# Tuning a minibinder against a Gfo/Idh/MocA-like oxidoreductase domain

The target was a Gfo/Idh/MocA-like oxidoreductase N-terminal domain-containing protein from the Terrabacteria group: MGHRDSWDDSREVRWGILGAGHISHRFASSLKKVDGARLVAAAGRTPAHVEEFCRAFSIDAAHGHASVDDNGDAAYDALIADPDIDAIYLALPHGMHTRWACRALCAGKAVLCEKPAVLSEEEALSIASTSRERGVLFMEAMKNRFCPMRTRVKDLLASGELGRRRVSFRLSA

The starting design was a 73-residue minibinder: QKSEERAAKEMRIYNLIEELKAEAKKVAEELEKLEKKDDEDEDEKEEDYFILMAKQFQKILKIFRKVKKEINQ

Predicted structure:
């Protein structure tokens, strides 16, 4: 069983990407410049898009997953089940984020989720609860929320609203 | 003594959580610097943003896993 009891802090973080769209292409290109990161898998709805994505980023075709008949569900599950993945970049249509973030967290995969991560406070609480129960990191990616005049998400550890002894948080700015 | 071990463990967890808070603050500061680069191309800013986010995610992930290990001991 591919259990992660003995994490090696010096090894690469192995990334999988859910969603083979334009934003994921830009993230993957940037990831090439991040020390200690390796992109190893991708999943999407459209076979041709996934194949192109894998070619562009040198992902083994065996780790490119596409599933058209179920709107990508089988492909996303296959990537989430991959024992060689540590972290998932999640860039699906916004209404799909909570479902797939929670499934990834339940499978022990840390999640970096493209903004907006959720559409309601109920969804935010669901993800936070899952992250805490499973002890798995969830973060929301923000592109243009960090400027002096913009509100930062107050549920970071610095705000204290995640509580003492919390091991999960969401970074949003 | 077991109450001393629990207190030491709680202190280690507290220190790791403070480290997480410090890293989150660094992310906010670096993102502010990125936003203020008026002369940079928007595509270059986006690339810098993704690089920053991925680097910080990986740092936070490592600290987070140390906290998880302490809680599970």
């Amino acid at each position: 069983m591919g259990h992660r009891d003995s994490w090696d802090d010096s090894r690469e973080v192995r990334w999988g990407i859910l969603g083979a769209g334009h934003i994921s292409h830009r993230f993957a290109s940037s990831l090439k410049k991040v020390d200690g990161a390796r992109l190893v898998a991708a999943a999407g709805r459209t076979p041709a898009h996934v194949e192109e994505f894998c070619r562009a980023f040198s992902i083994d075709a065996a780790h490119g997953h596409a599933s058209v008949d179920d709107n990508g569900d089988a492909a996303y599950d296959a990537l989430i089940a991959d024992p060689d993945i540590d972290a998932i970049y999640l860039a699906l249509p916004h209404g799909m984020h909570t479902r797939w973030a929670c499934r990834a967290l339940c499978a022990g995969k840390a999640v970096l989720c493209e903004k907006p991560a959720v559409l309601s406070e109920e969804e935010a609480l669901s993800i936070a609860s899952t992250s805490r129960e499973r002890g798995v990191l969830f973060m929301e990616a923000m592109k243009n929320r960090f400027c002096p005049m913009r509100t930062r998400v107050k549920d970071l550890l610095a705000s204290g609203e995640l509580g003492r002894r919390r091991v999960s948080f969401r970074l949003s700015a | 003594q077991k109450s001393e071990e629990r207190a030491a463990k709680e202190m280690r967890i507290y220190n790791l959580i403070e480290e997480l808070k410090a890293e989150a603050k660094k992310v906010a500061e670096e993102l502010e610097k990125l936003e203020k680069k008026d002369d940079e191309d928007e595509d270059e800013k986006e690339e810098d943003y993704f690089i920053l986010m991925a680097k910080q995610f990986q740092k936070i992930l490592k600290i987070f896993r140390k906290v998880k290990k302490e809680i599970n001991q």

The binder's second helix lay across a largely hydrophobic site, formed by target strands bearing W15, L112 and M139, a helix running past R26 and K33, and loops around G135 and M142. All structures and outcomes here were computed, not measured.

## 1. Positions 47 and 57

The modeled complex suggested that E to A at position 47 with F to Y at position 57 loosened binding. Both sit in the second helix. A47 traded a salt bridge to target K33 for a backbone hydrogen bond to S30. F57 had nestled among target W15, A87, A110, V111, L112, L137 and M139, but Y57 kept only L112 and M139 as the binder shifted. A hydroxyl may suit this greasy pocket poorly, though either mutation could be responsible.

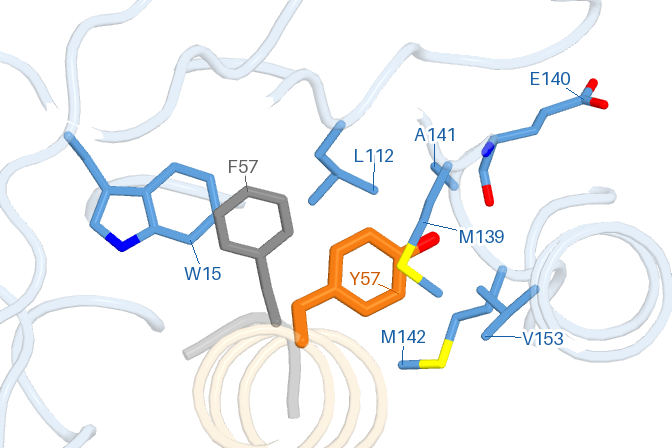
F to Y at position 57 near target W15, L112 and M139, with the old side chain gray, the new one orange and the target's residues blue. In every panel, a dashed line is a polar contact in that particular model; only those that persist from model to model count as bonds in the text.

## 2. Position 57

When F to L at position 57 was introduced, predicted binding was essentially unchanged. Leucine reached less of the pocket but held target W15, L112, L137 and M139. Binder M53 and A54 picked up nearby packing, perhaps compensating.

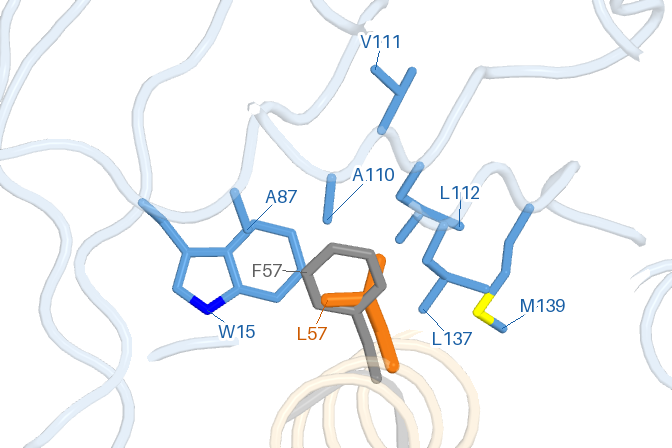
F to L at position 57, with target W15, L112, L137 and M139.

## 3. Position 57

With F to W at position 57, modeled binding came out far weaker than for the parent sequence. Tryptophan kept only target L112 and M139, and the shifted helix lost packing against target K33 and V34. The larger ring probably did not fit.

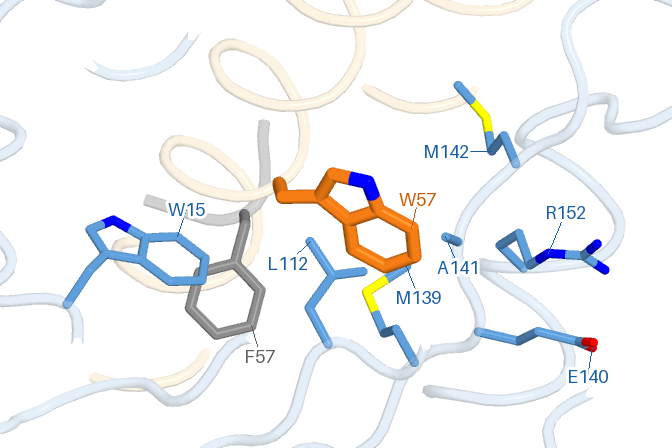
F to W at position 57, with target W15, L112 and M139.

## 4. Position 68

K to M at position 68 was flagged as a possible affinity gain. Near the end of the second helix, lysine had rested on target G135, and methionine added V167 as the binder shifted. An uncharged chain plausibly suited this nonpolar patch better. This mutant became the parent sequence.

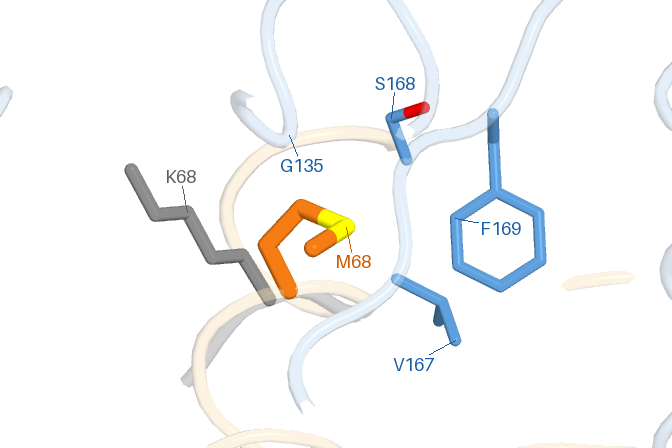
K to M at position 68, with target G135 and V167 and the old binder overlaid on the new pose.

## 5. Positions 20 and 35

With L to M at position 20 and E to S at position 35, predicted binding about equaled that of the parent sequence. In the first helix, M20 gained packing on target F169, while S35 lost glutamate's faint touch on target K143. Both contacts seemed peripheral.

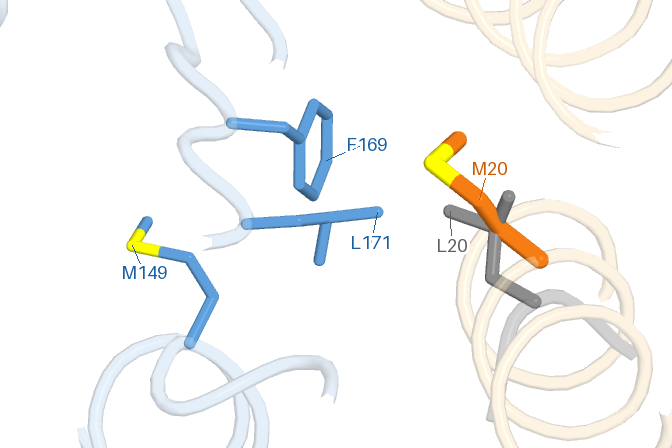
L to M at position 20, with target M149, F169 and L171.

## 6. Positions 47 and 64

The mutant combining E to R at position 47 and F to L at position 64 was computationally indistinguishable from the parent sequence. Arginine gave up the salt bridge to target K33, suggesting that it was dispensable. Leucine, late in the second helix, kept target V136 and L137 but released G135 and F169.

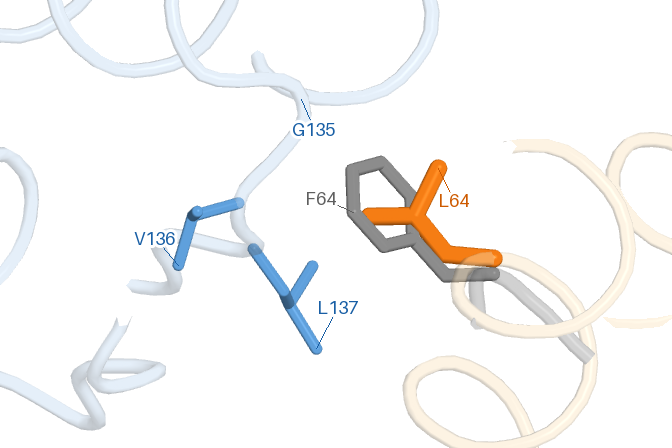
F to L at position 64, with target G135, V136 and L137 and the old binder overlaid on the new pose.

## 7. Position 35

The model suggested that E to S at position 35 alone did not change binding. Glutamate had grazed target K143 and serine grazed N144, so there was apparently little to lose.

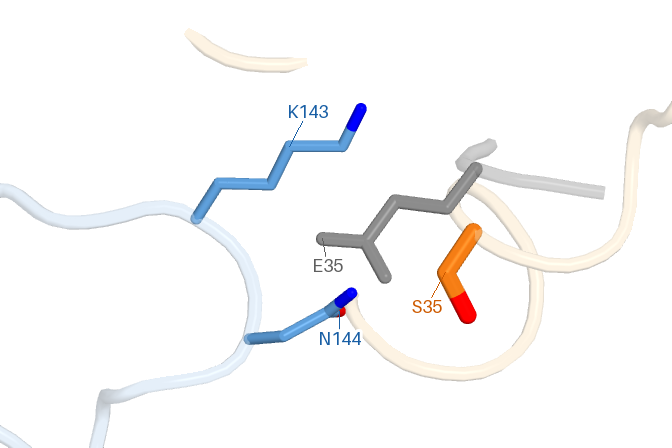
E to S at position 35, with target K143 and N144.

## 8. Positions 53 and 64

Introducing M to V at position 53 and F to H at position 64 left predicted binding much the same. Midway along the second helix, valine packed on target L112 where methionine had met A141. The more polar histidine ring lost target F169 but still covered G135, V136 and L137.

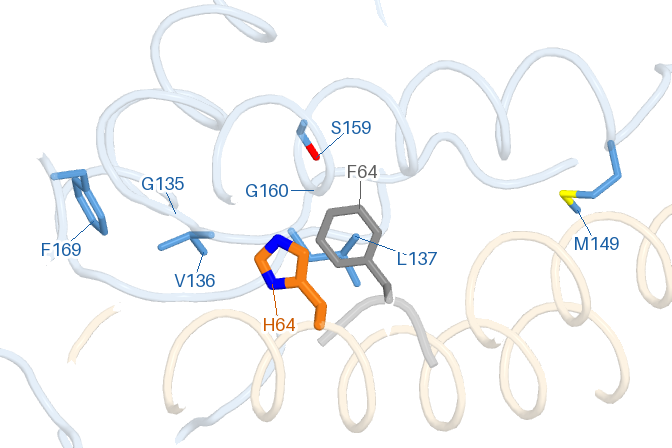
F to H at position 64, with target G135, V136, L137 and F169.

## 9. Position 14

With Y to H at position 14, binding was expected to persist unchanged. This first-helix tyrosine had only brushed target L157, and histidine made no lasting contact. Binder K21 gained packing on target V153 and L157, to no evident benefit.

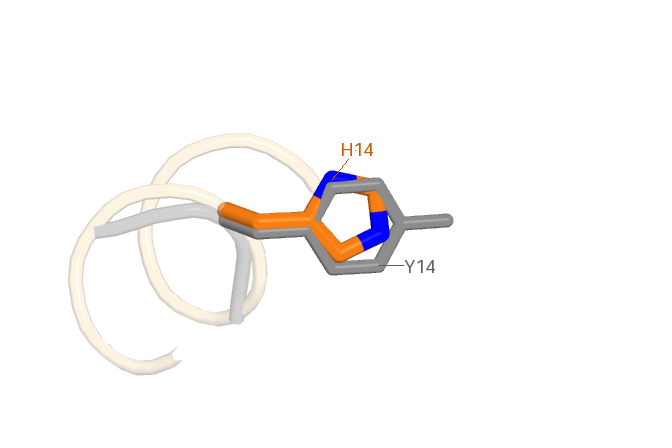
Y to H at position 14, with the old binder overlaid on the new pose and no target residue close enough to draw.

## 10. Position 65

R to K at position 65 was flagged as probably neutral for affinity. Both long, positive side chains lay against W7 in a target loop, so lysine apparently did the same job.

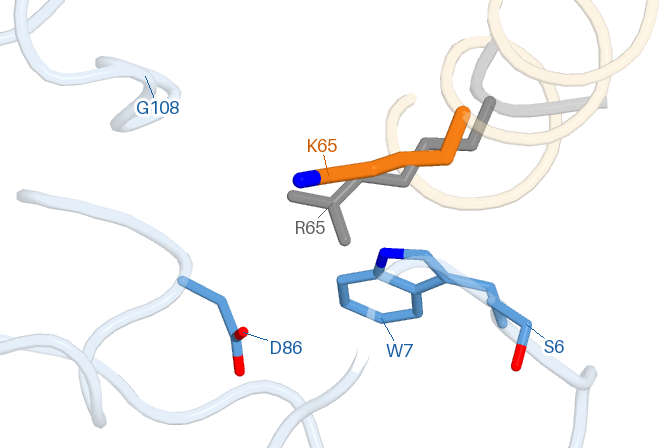
R to K at position 65, with target W7 and D86.

## 11. Position 46

With E to Q at position 46, modeled binding came out about level with the parent sequence. Removing this charge early in the second helix broke a salt bridge to target R26. Such pairs often contribute little when water can reach them, which may have applied here.

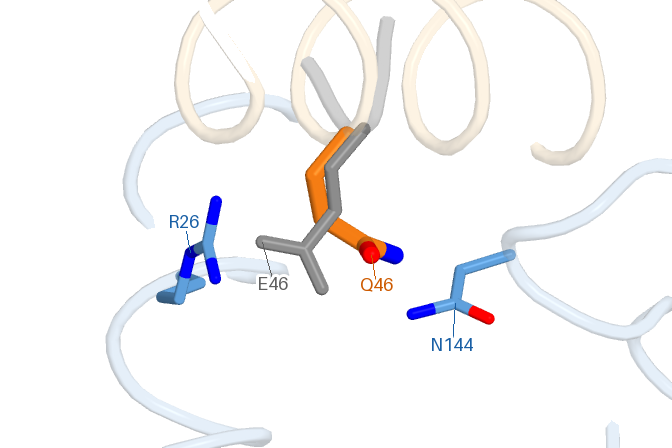
E to Q at position 46, with target R26 and N144 and the old binder overlaid on the new pose.

## 12. Positions 49 and 67

Set against the parent sequence, the mutant with Y to F at position 49 and V to L at position 67 was predicted to bind better. In the second helix, Y49 had packed on target M142 and hydrogen-bonded to its backbone. Phenylalanine lost that bond but spread across A141, M142 and K143. L67 lost valine's contact with target F169, while binder L61 regained target V13.

Broader packing at position 49 is a plausible explanation, but neither mutation was tested alone. Both were carried forward into the new parent sequence.

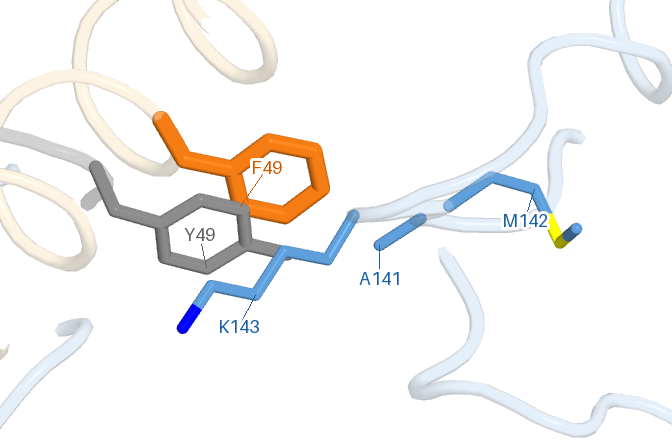
Y to F at position 49, with target A141, M142 and K143.

## 13. Position 65

The modeled complex suggested that R to K at position 65 made no difference in this background. Lysine stayed on target W7 and avoided arginine's close approach to the like-charged target R11. Binder I71 lost target L162, however, possibly offsetting any relief.

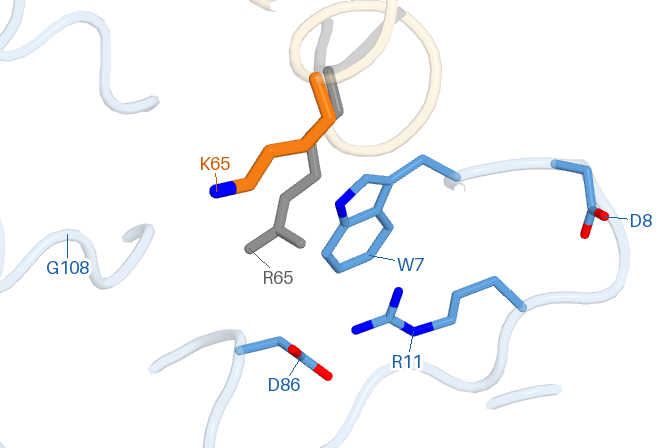
R to K at position 65, with target W7, R11 and D86.

## 14. Position 28

When A to P at position 28 was introduced, predicted binding hardly moved. Alanine had made no stable target contact, and proline just reached target R150. Proline tends to disrupt helices, and the contacts did not explain why the first helix tolerated it.

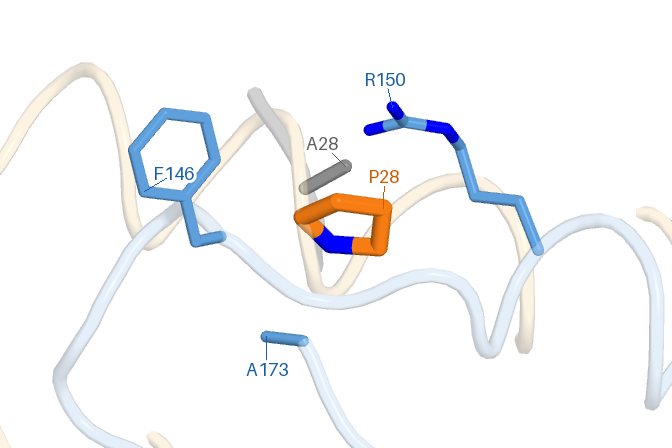
A to P at position 28, with target F146 and R150.

## 15. Positions 20 and 32

With L to I at position 20 and E to M at position 32, binding was expected to hold steady. Position 20 swapped a glancing contact with target V153 for one with L157. Position 32, also in the first helix, engaged the target in neither form, so methionine had no steady partner there.

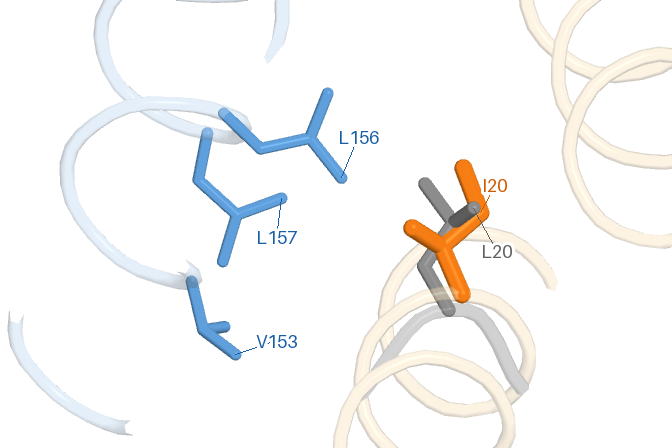
L to I at position 20, with target V153, L156 and L157.

## 16. Positions 64 and 65

F to N at position 64 with R to K at position 65 was flagged as likely to leave affinity alone. Asparagine replaced packing on target G135, V136, L137 and L156 with a hydrogen bond to the G135 backbone. K65 stayed on target W7, joined by binder L61 and K62, though L61 left target V13 and L137. The new contacts may have balanced the losses.

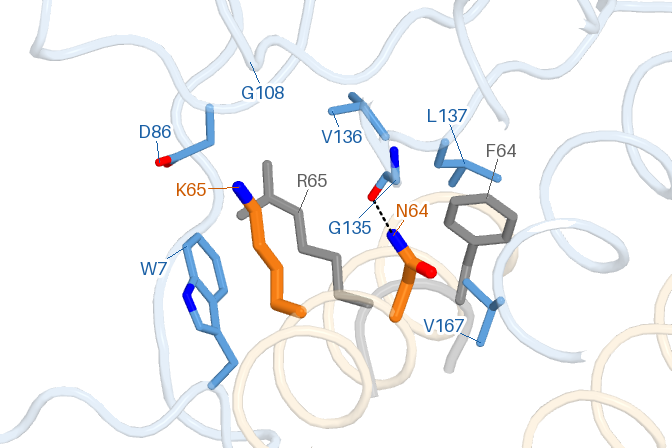
F to N at position 64 and R to K at position 65, with target W7, G135, V136 and L137.

## 17. Positions 20 and 65

With L to I at position 20 and R to K at position 65, computed binding about matched the parent sequence. I20 lost leucine's marginal contact with target V153, and K65 preserved the packing on target W7, consistent with both being conservative swaps.

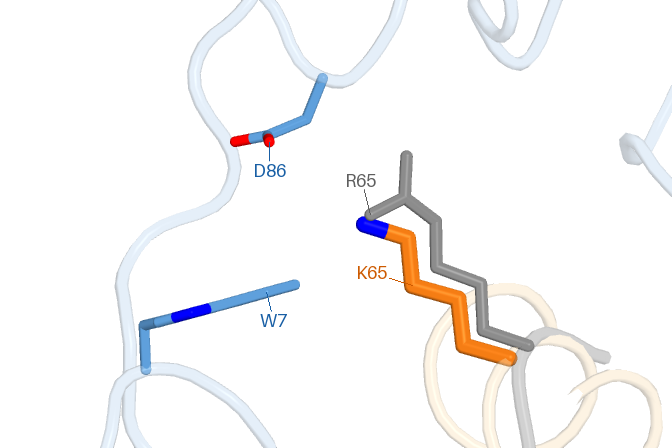
R to K at position 65, with target W7 and D86 and the old binder overlaid on the new pose.

## What the predictions favor

The best design was mutant 12, which carried F49, L67 and M68. It had a confidently modeled interface and was predicted to bind better than the starting design: QKSEERAAKEMRIYNLIEELKAEAKKVAEELEKLEKKDDEDEDEKEEDFFILMAKQFQKILKIFRKLMKEINQ

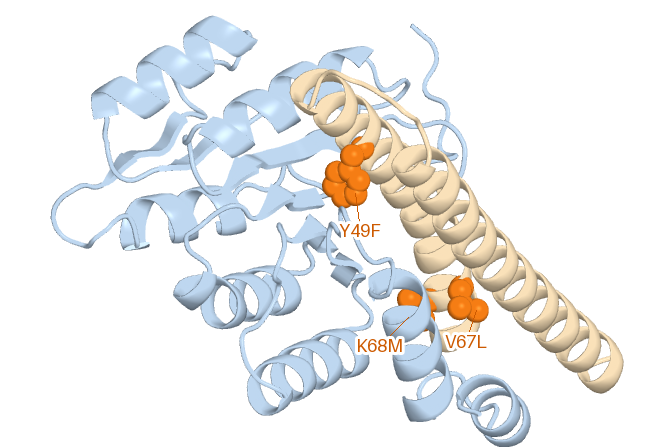
The final complex, with the target pale blue, the binder pale orange and side chains that differ from the start as orange spheres.

The predictions favor a hydrophobic stripe along the binder's second helix. At position 57, phenylalanine or leucine suited the pocket around target W15, L112 and M139. Around it, binder F50 packed on target I23 and F27, I51 and A54 on V34, and L61 on V13 and L137, while Q58 hydrogen-bonded to target W15. These neighbors were never varied, so their importance is inferred from contacts.

Toward the ends of the stripe, the models favor methionine over lysine at position 68, beside target G135, and phenylalanine at 49 together with leucine at 67. Position 65 took arginine or lysine against target W7. Position 64 accepted varied side chains in combined mutants, and the tested first-helix positions and the salt bridges from 46 and 47 appeared forgiving.

The main thing to avoid is extra bulk at position 57: tryptophan was predicted to be far worse, and tyrosine remains suspect.